# Designing a minibinder against a DUF488 domain-containing protein

The target is a DUF488 domain-containing protein from Jannaschia sp.

Target sequence: MLDANTAQNPALLTVGYEGTDLRRFLACLEQSGVKTLVDVRERAQSRKKGFSKTALAEALAGIGIRYVHLRDLGDPKPGRDAARAGDYETFRKVFTSHMDTDAAKSALSELDTLAKEDRTCILCFERCHTECHRAIVATYLKELSPYDVVHVEV

Starting binder: NNQQAEEFDEENIDEEHANSVFQYITFELEDLLEDVDPEDAEYLRRRFRRFKRRYERLKRAGELEEILRHIKRFLEFLDRQQREARRRQQ

Predicted structure:
Amino acid sequence: MLDANTAQNPALLTVGYEGTDLRRFLACLEQSGVKTLVDVRERAQSRKKGFSKTALAEALAGIGIRYVHLRDLGDPKPGRDAARAGDYETFRKVFTSHMDTDAAKSALSELDTLAKEDRTCILCFERCHTECHRAIVATYLKELSPYDVVHVEV
Amino acid sequence: NNQQAEEFDEENIDEEHANSVFQYITFELEDLLEDVDPEDAEYLRRRFRRFKRRYERLKRAGELEEILRHIKRFLEFLDRQQREARRRQQ
Repeated sequence: MLDANTAQNPALLTVGYEGTDLRRFLACLEQSGVKTLVDVRERAQSRKKGFSKTALAEALAGIGIRYVHLRDLGDPKPGRDAARAGDYETFRKVFTSHMDTDAAKSALSELDTLAKEDRTCILCFERCHTECHRAIVATYLKELSPYDVVHVEV
Repeated sequence: NNQQAEEFDEENIDEEHANSVFQYITFELEDLLEDVDPEDAEYLRRRFRRFKRRYERLKRAGELEEILRHIKRFLEFLDRQQREARRRQQ
């Protein structure tokens, strides 16, 4: 139920799992009221226990959080390579170019739909959102709808 | 995006975690093979084939602790190869 007389925008949360473990991560999402976690990693596999797609989805389901993987909002290889080399200028250029593709636009529209349905958090690896493409995704999402963006650190 | 910096979790090893890390290795190797010359690519493919055969054998035997050690050794090898490839591109 939307109240047309309120000035409040829906929130969009973002989070990275660097430096945390699955238990603390899940507690953080619960305390934040998250209902949907959207994984924006191009490759949702991790050497950290619990953060690969299947394990993460199962753990989230156990606390009533829906998992959705939108791989087309992921950072493509040239962007990942640039970020790994510390070249964040190139990373941002590559990722913003990726966001112009039809696949990324379609995935962004799906994210917008999910975020309007319930309290949604997007996930990537890096602790700091400025080192991760999730901050750019959030900026693009704000162009579609007026979200209040909250960058969470676990 | 910088998933190479994440720690390998050696605690509470189970088959699902081993499978997840094996898949992680295959994706990272795909990326690396794009970055190296054909001779290095063939070397990396040979090393991965040997790793995979032993991994599958250990998995069938239920040797989870040995799988962990085998994965850890290959991750260390892969991390080194990735660093060397990036150094050559600079």

All structures and outcomes here are computed predictions, and no affinity has been measured.

## The N-terminal loop and helix 1

The first mutant combines Q3R, H17F and D35N. The binder's Q3 touches target R43 and F125, H17 rests on target K49, and D35 pairs with target K77 but lies near the like-charged D81. Adding these mutations should make binding tighter, so all are carried forward in the running best. R3 forms a salt bridge with target E18, F17 spreads across target R47, K48 and K49, and N35 hydrogen-bonds to both K77 and D81. Broader packing and relief of repulsion are plausible causes, though their shares cannot be separated.

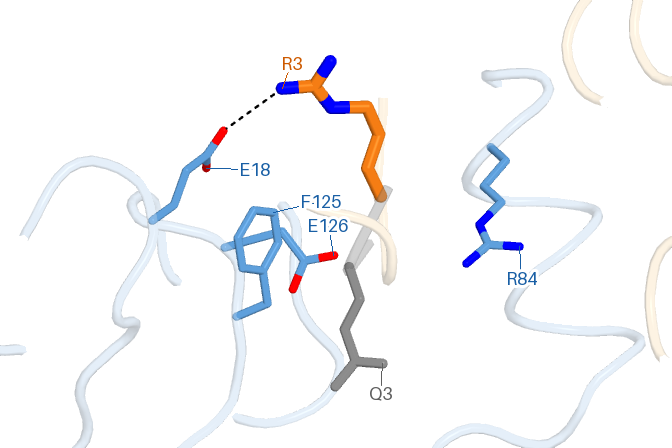
Q3R near target E18, R84, F125 and E126, with the old binder laid onto the new pose, the old side chain gray, the new one orange and target residues blue. Throughout, dashed lines are the polar contacts of just the one model drawn; the description keeps to bonds found in a majority of the models.

Next come Q23L, E30R and E34S in helix 1, where Q23 packs on target Q45, and E30 and E34 pair with target R43 and K77. This mutant should bind less avidly than the running best. L23 keeps its packing, but S34 offers K77 only a hydrogen bond, and R30 brings positive charge beside R43. Turning attraction into repulsion probably contributes.

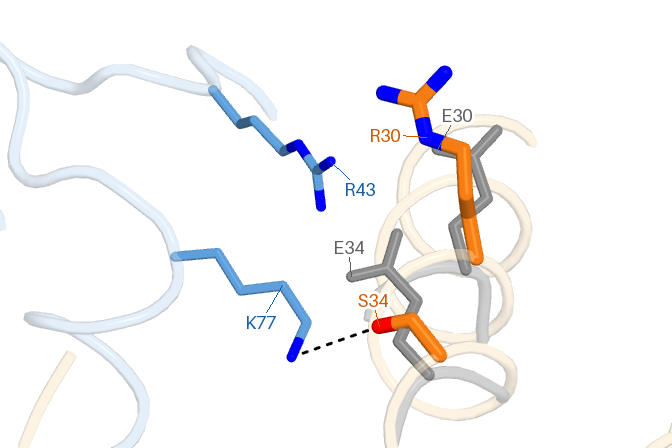
E34S and E30R with target R43 and K77.

R3Q, F27E and D31E alter the bridge to target E18, a ring lying on target R43 and Q45, and an acid paired with target R43 and R80. The variant is one to drop, with weaker predicted binding. Q3 loses the E18 bridge, and E27 packs only on Q45. E31 keeps its bridges but approaches target E42, while binder E30 loses R43. A disturbed network around R43 may explain the decline.

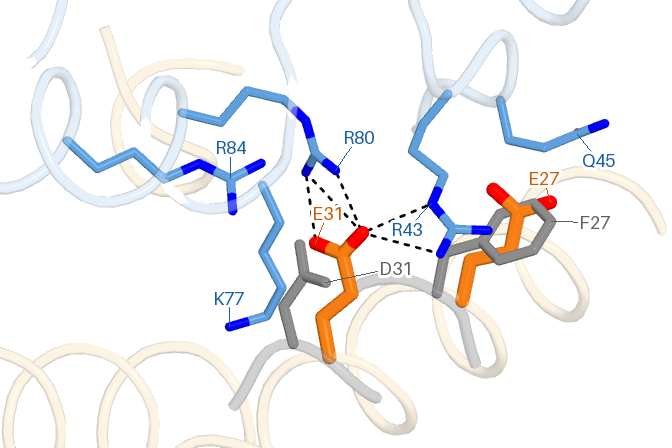
D31E and F27E with target R43, Q45, K77, R80 and R84.

## Helix 3 and the flanking contacts

R3V, E34D and D79W change binder residues that form salt bridges with target E18, K77 and R47, respectively. The predicted interaction suffers greatly. No reliable bound arrangement emerges, so the new contacts are unknown. Removing two charges and shortening another side chain may sacrifice too much electrostatic pairing.

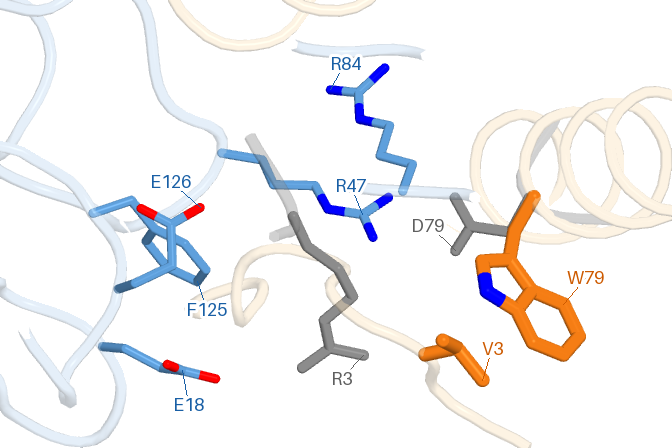
R3V and D79W laid onto the earlier pose, near target E18, R47 and R84.

N35E, Q82E and R86D replace the amide bonded to target K77 and D81, and helix 3 residues that graze or pack on target R84. This variant's predicted binding falls far short of the running best. E35 pairs with K77 but restores the repulsion from D81, and neither E82 nor D86 holds a steady contact. An acid at 35 seems poorly suited to these oppositely charged neighbors.

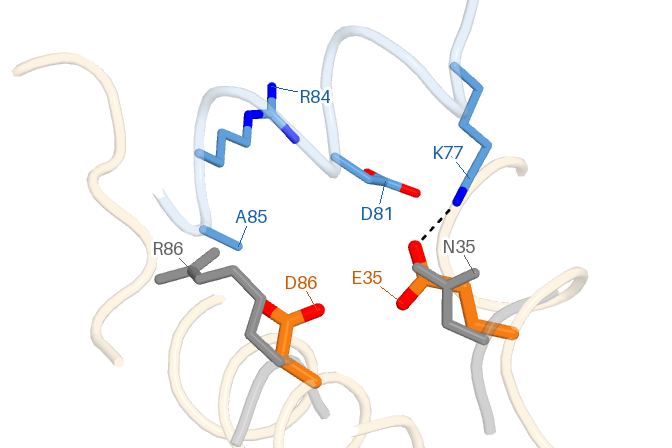
N35E and R86D with target K77, D81, R84 and A85.

F8Q, D14M and Q90F change a ring packed on target R47, an acid paired with target K49, and a terminal residue that brushes target A85. Carrying them, the binder is expected to form a much weaker interaction than the running best. Its placement is uncertain, perhaps because it gives up both packing and charge pairing on the same target loop.

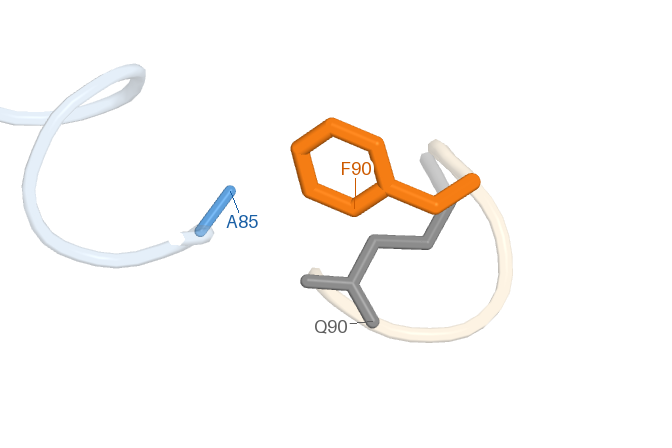
Q90F laid onto the earlier pose, near target A85.

N2P and L75Y affect a loop residue with no steady partner and a helix 3 leucine packed on target R47. Adding them should make binding much weaker. P2 remains uninvolved. Y75 packs on and hydrogen-bonds to R47, but binder V21 and D79 lose their contacts with it, and N35 loses target D81. The larger ring may disrupt the surroundings of R47, although proline could also matter.

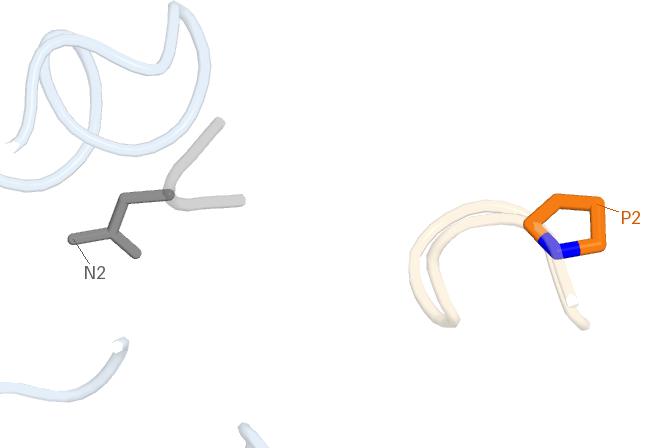
N2P, with the old binder laid onto the new pose and no target residue close enough to draw.

## Along the target loop from R43 to K49

In D9E, F17M and S20I, the original D9 packs on target K49, F17 covers target R47 to K49, and S20 lightly touches target Q45, S46 and S52. The mutant should bind far less avidly than the running best. It finds no dependable pose. Flexible methionine may replace the flat ring poorly, or branched isoleucine may crowd the loop.

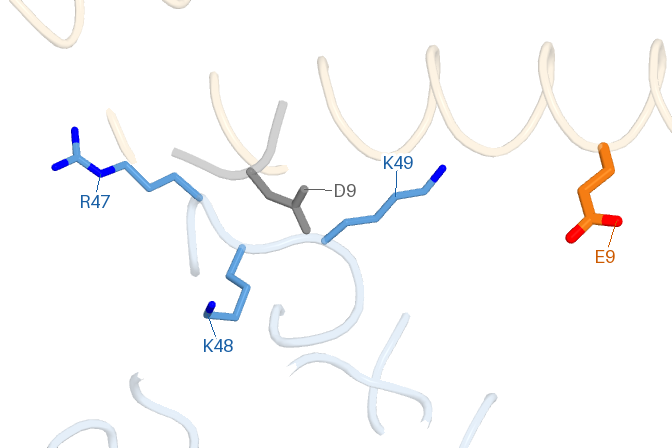
D9E laid onto the earlier pose, near target R47, K48 and K49.

F17L, S20G and L75A revisit that ring and serine, along with the leucine against target R47. This is another variant to drop, as predicted binding is far worse. The model cannot place it with confidence. Every replacement is smaller, suggesting lost packing, and glycine may also loosen helix 1.

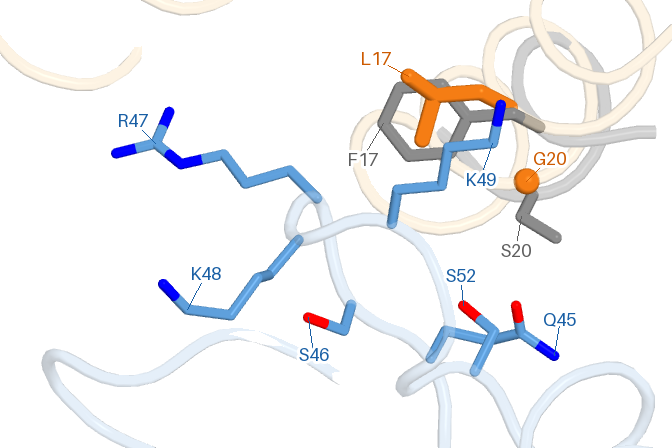
F17L and S20G laid onto the earlier pose, near target Q45 to K49 and S52.

E6K, Q23I and F27I alter an acid hydrogen-bonded to target Y17, S46 and R47, an amide against target Q45, and the ring on target R43 and Q45. The modelled interaction suffers severely. No convincing complex forms. Lysine beside this basic loop is a likely liability, as is the missing ring.

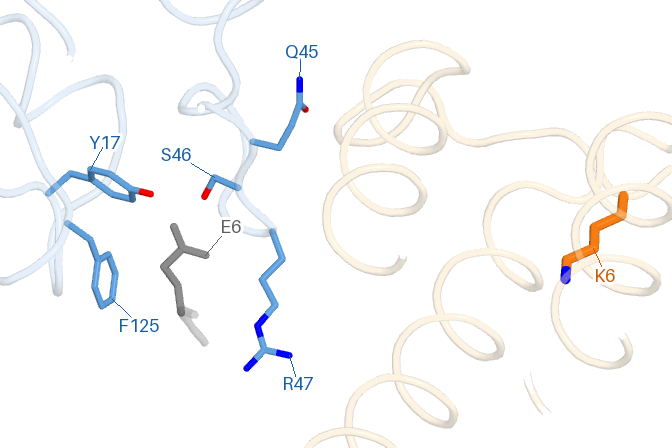
E6K laid onto the earlier pose, near target Y17, Q45, S46, R47 and F125.

R3Q and F17Y replace the partner of target E18 and the ring across target R47 to K49. The variant's predicted binding roughly parallels the running best, which stays unchanged. Q3 makes only glancing contacts, while Y17 retains the packing and adds a hydrogen bond to the R47 backbone. Either ring appears acceptable, and R3 is dispensable or its loss is offset.

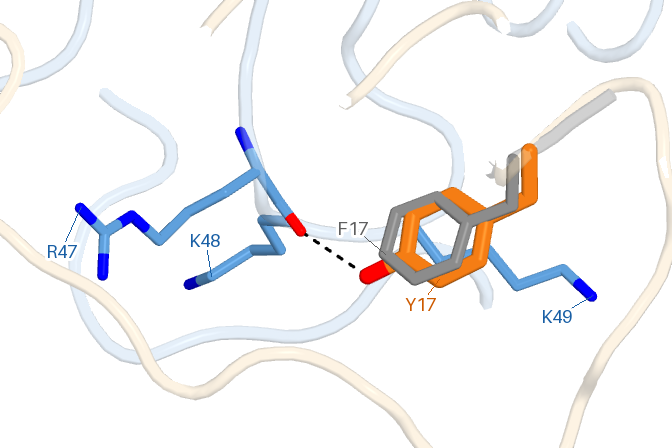
F17Y with target R47, K48 and K49.

F17E and V21H change the same ring and a valine packed on target R47. Carrying them, the binder should interact far more weakly than the running best. H21 still touches R47. E17 gains a salt bridge to target K49, but the broad packing disappears, as do the bonds from binder N12 and D14 to K49. Opposite charge apparently cannot substitute for a ring against these long side chains.

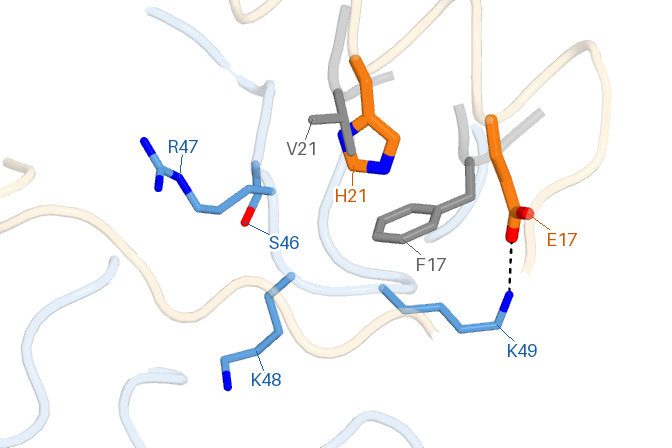
F17E and V21H with target S46, R47, K48 and K49.

D9E, D31P and N35L affect packing on target K49, bridges to target R43 and R80, and hydrogen bonds to target K77 and D81. Adding them should weaken binding greatly. The bound position is unresolved. Proline probably distorts helix 1 as well as removing a charge, and leucine's side chain cannot hydrogen-bond.

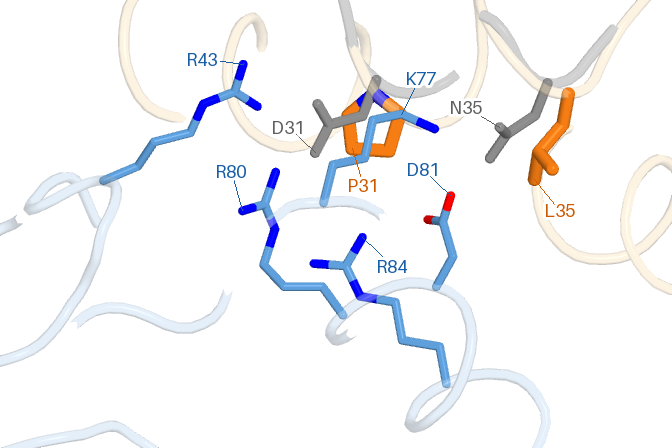
D31P and N35L laid onto the earlier pose, near target R43, K77, R80, D81 and R84.

## The edges of the interface

S20D and Y55F change the serine grazing target Q45, S46 and S52, and a helix 2 tyrosine with no steady target contact. The mutant should bind more avidly than the running best, and takes its place. D20 packs on S52, while F55 stays off the interface. An acid may suit the basic surroundings, but an effect of F55 on the binder's fold is also possible.

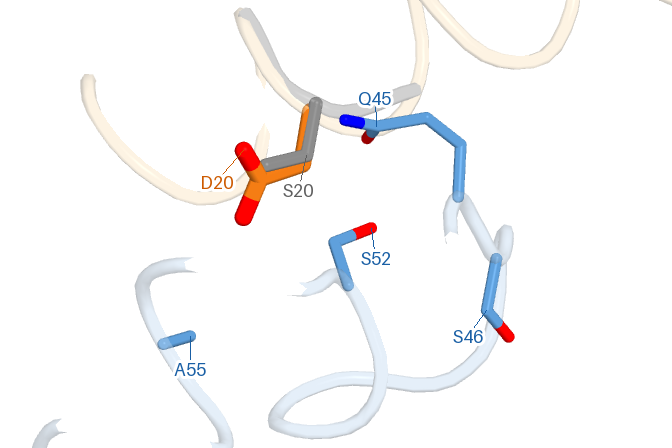
S20D with target Q45, S46, S52 and A55.

F17Q and Y24Q replace rings that together cover target Q45 to K49. The variant is dropped, with much poorer predicted binding. Q24 keeps the same packing partners, but Q17 reaches only K49. Binder V21 loses target R47, and E28 switches to it from target R84. Reduced aromatic coverage is again a likely cause.

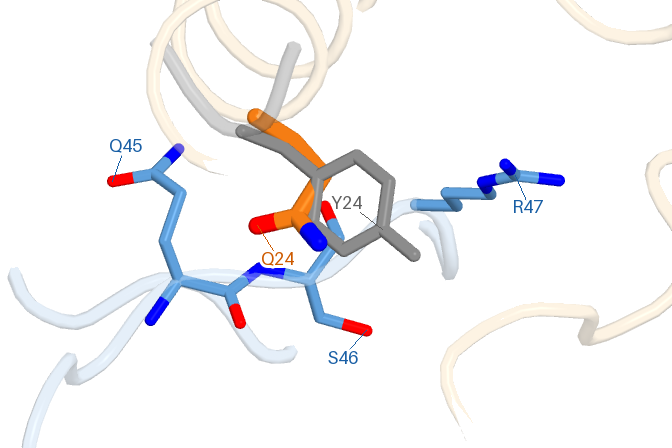
Y24Q with target Q45, S46 and R47.

N1P, E7P and R86L change a residue brushing target Y88 and E131, another brushing target R47 and K48, and an arginine packed on target R84. The predicted interaction benefits, and these mutations join the running best. L86 packs on target R84 and A85 without bringing a like charge. Neither proline makes steady contact, but binder R3 now bridges target E18 and E131, and E6 bonds to the target G19 backbone, while N12 and D14 lose their bonds to target K49. The prolines may help by shaping the loop, though no mutation is tested alone.

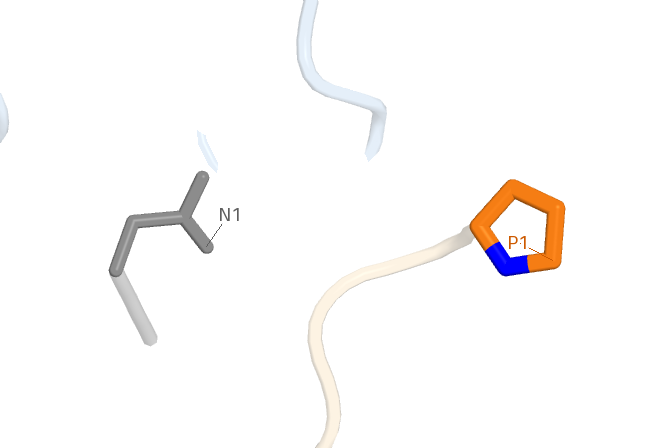
N1P, with the old binder laid onto the new pose and no target residue near enough to show.

Y24K and Q82M replace the ring on target Q45, S46 and R47, and a glutamine that grazes target R84. The variant is predicted to underperform the running best by a wide margin. No trustworthy pose results. Lysine is the likelier culprit, since it removes the ring and puts positive charge near R47.

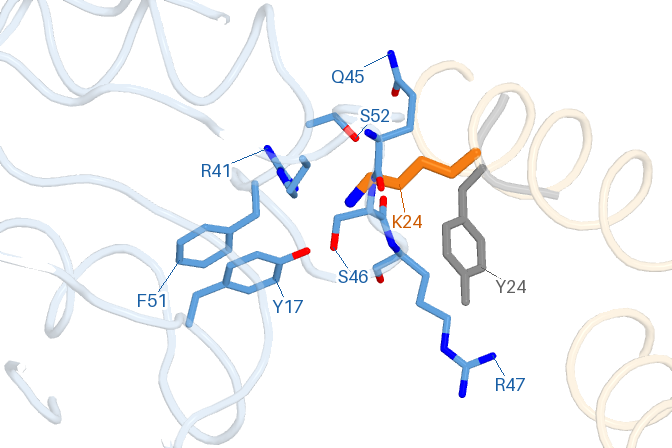
Y24K laid onto the earlier pose, near target R41, Q45, S46, R47 and F51.

## What the target wants

The best design carries N1P, Q3R, E7P, H17F, S20D, D35N, Y55F and R86L. It is predicted to bind far better than the start, with a confidently modelled interface.

Final binder: PNRQAEPFDEENIDEEFANDVFQYITFELEDLLENVDPEDAEYLRRRFRRFKRRFERLKRAGELEEILRHIKRFLEFLDRQQREALRRQQ

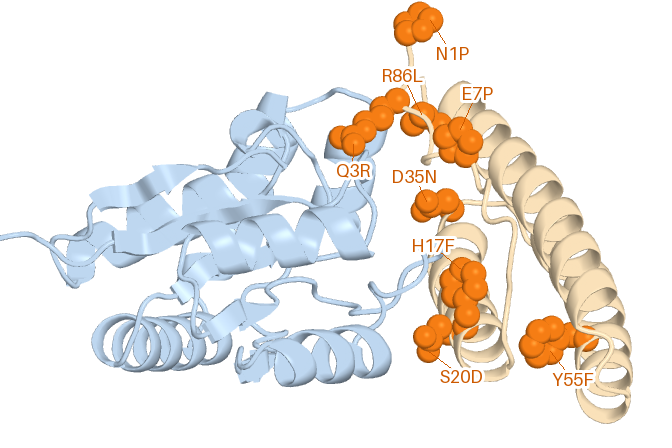
The final complex, with the target pale blue, the binder pale orange and side chains that differ from the start as orange spheres.

The predictions favor covering the target's R43 to K49 loop with aromatic side chains: F8, F or Y at 17, Y24 and F27, supported by L75. Binder acids complement the basic surface, with E6 at target K48, E28 at R84, E30 and D31 at R43, D31 also at R80, and D79 at R47. A neutral amide suits position 35, between target K77 and D81. R3, D20, L86 and the loop prolines belong to favored combinations, although their individual value is unresolved.

The predictions disfavor mutants that remove those rings, put positive charge at binder positions 6, 24 or 30, place an acid at 35, change the size of L75, or introduce proline at 31. Because mutations arrive in groups, these preferences are inferences, best supported at position 17, where only an aromatic replacement for phenylalanine maintains predicted binding.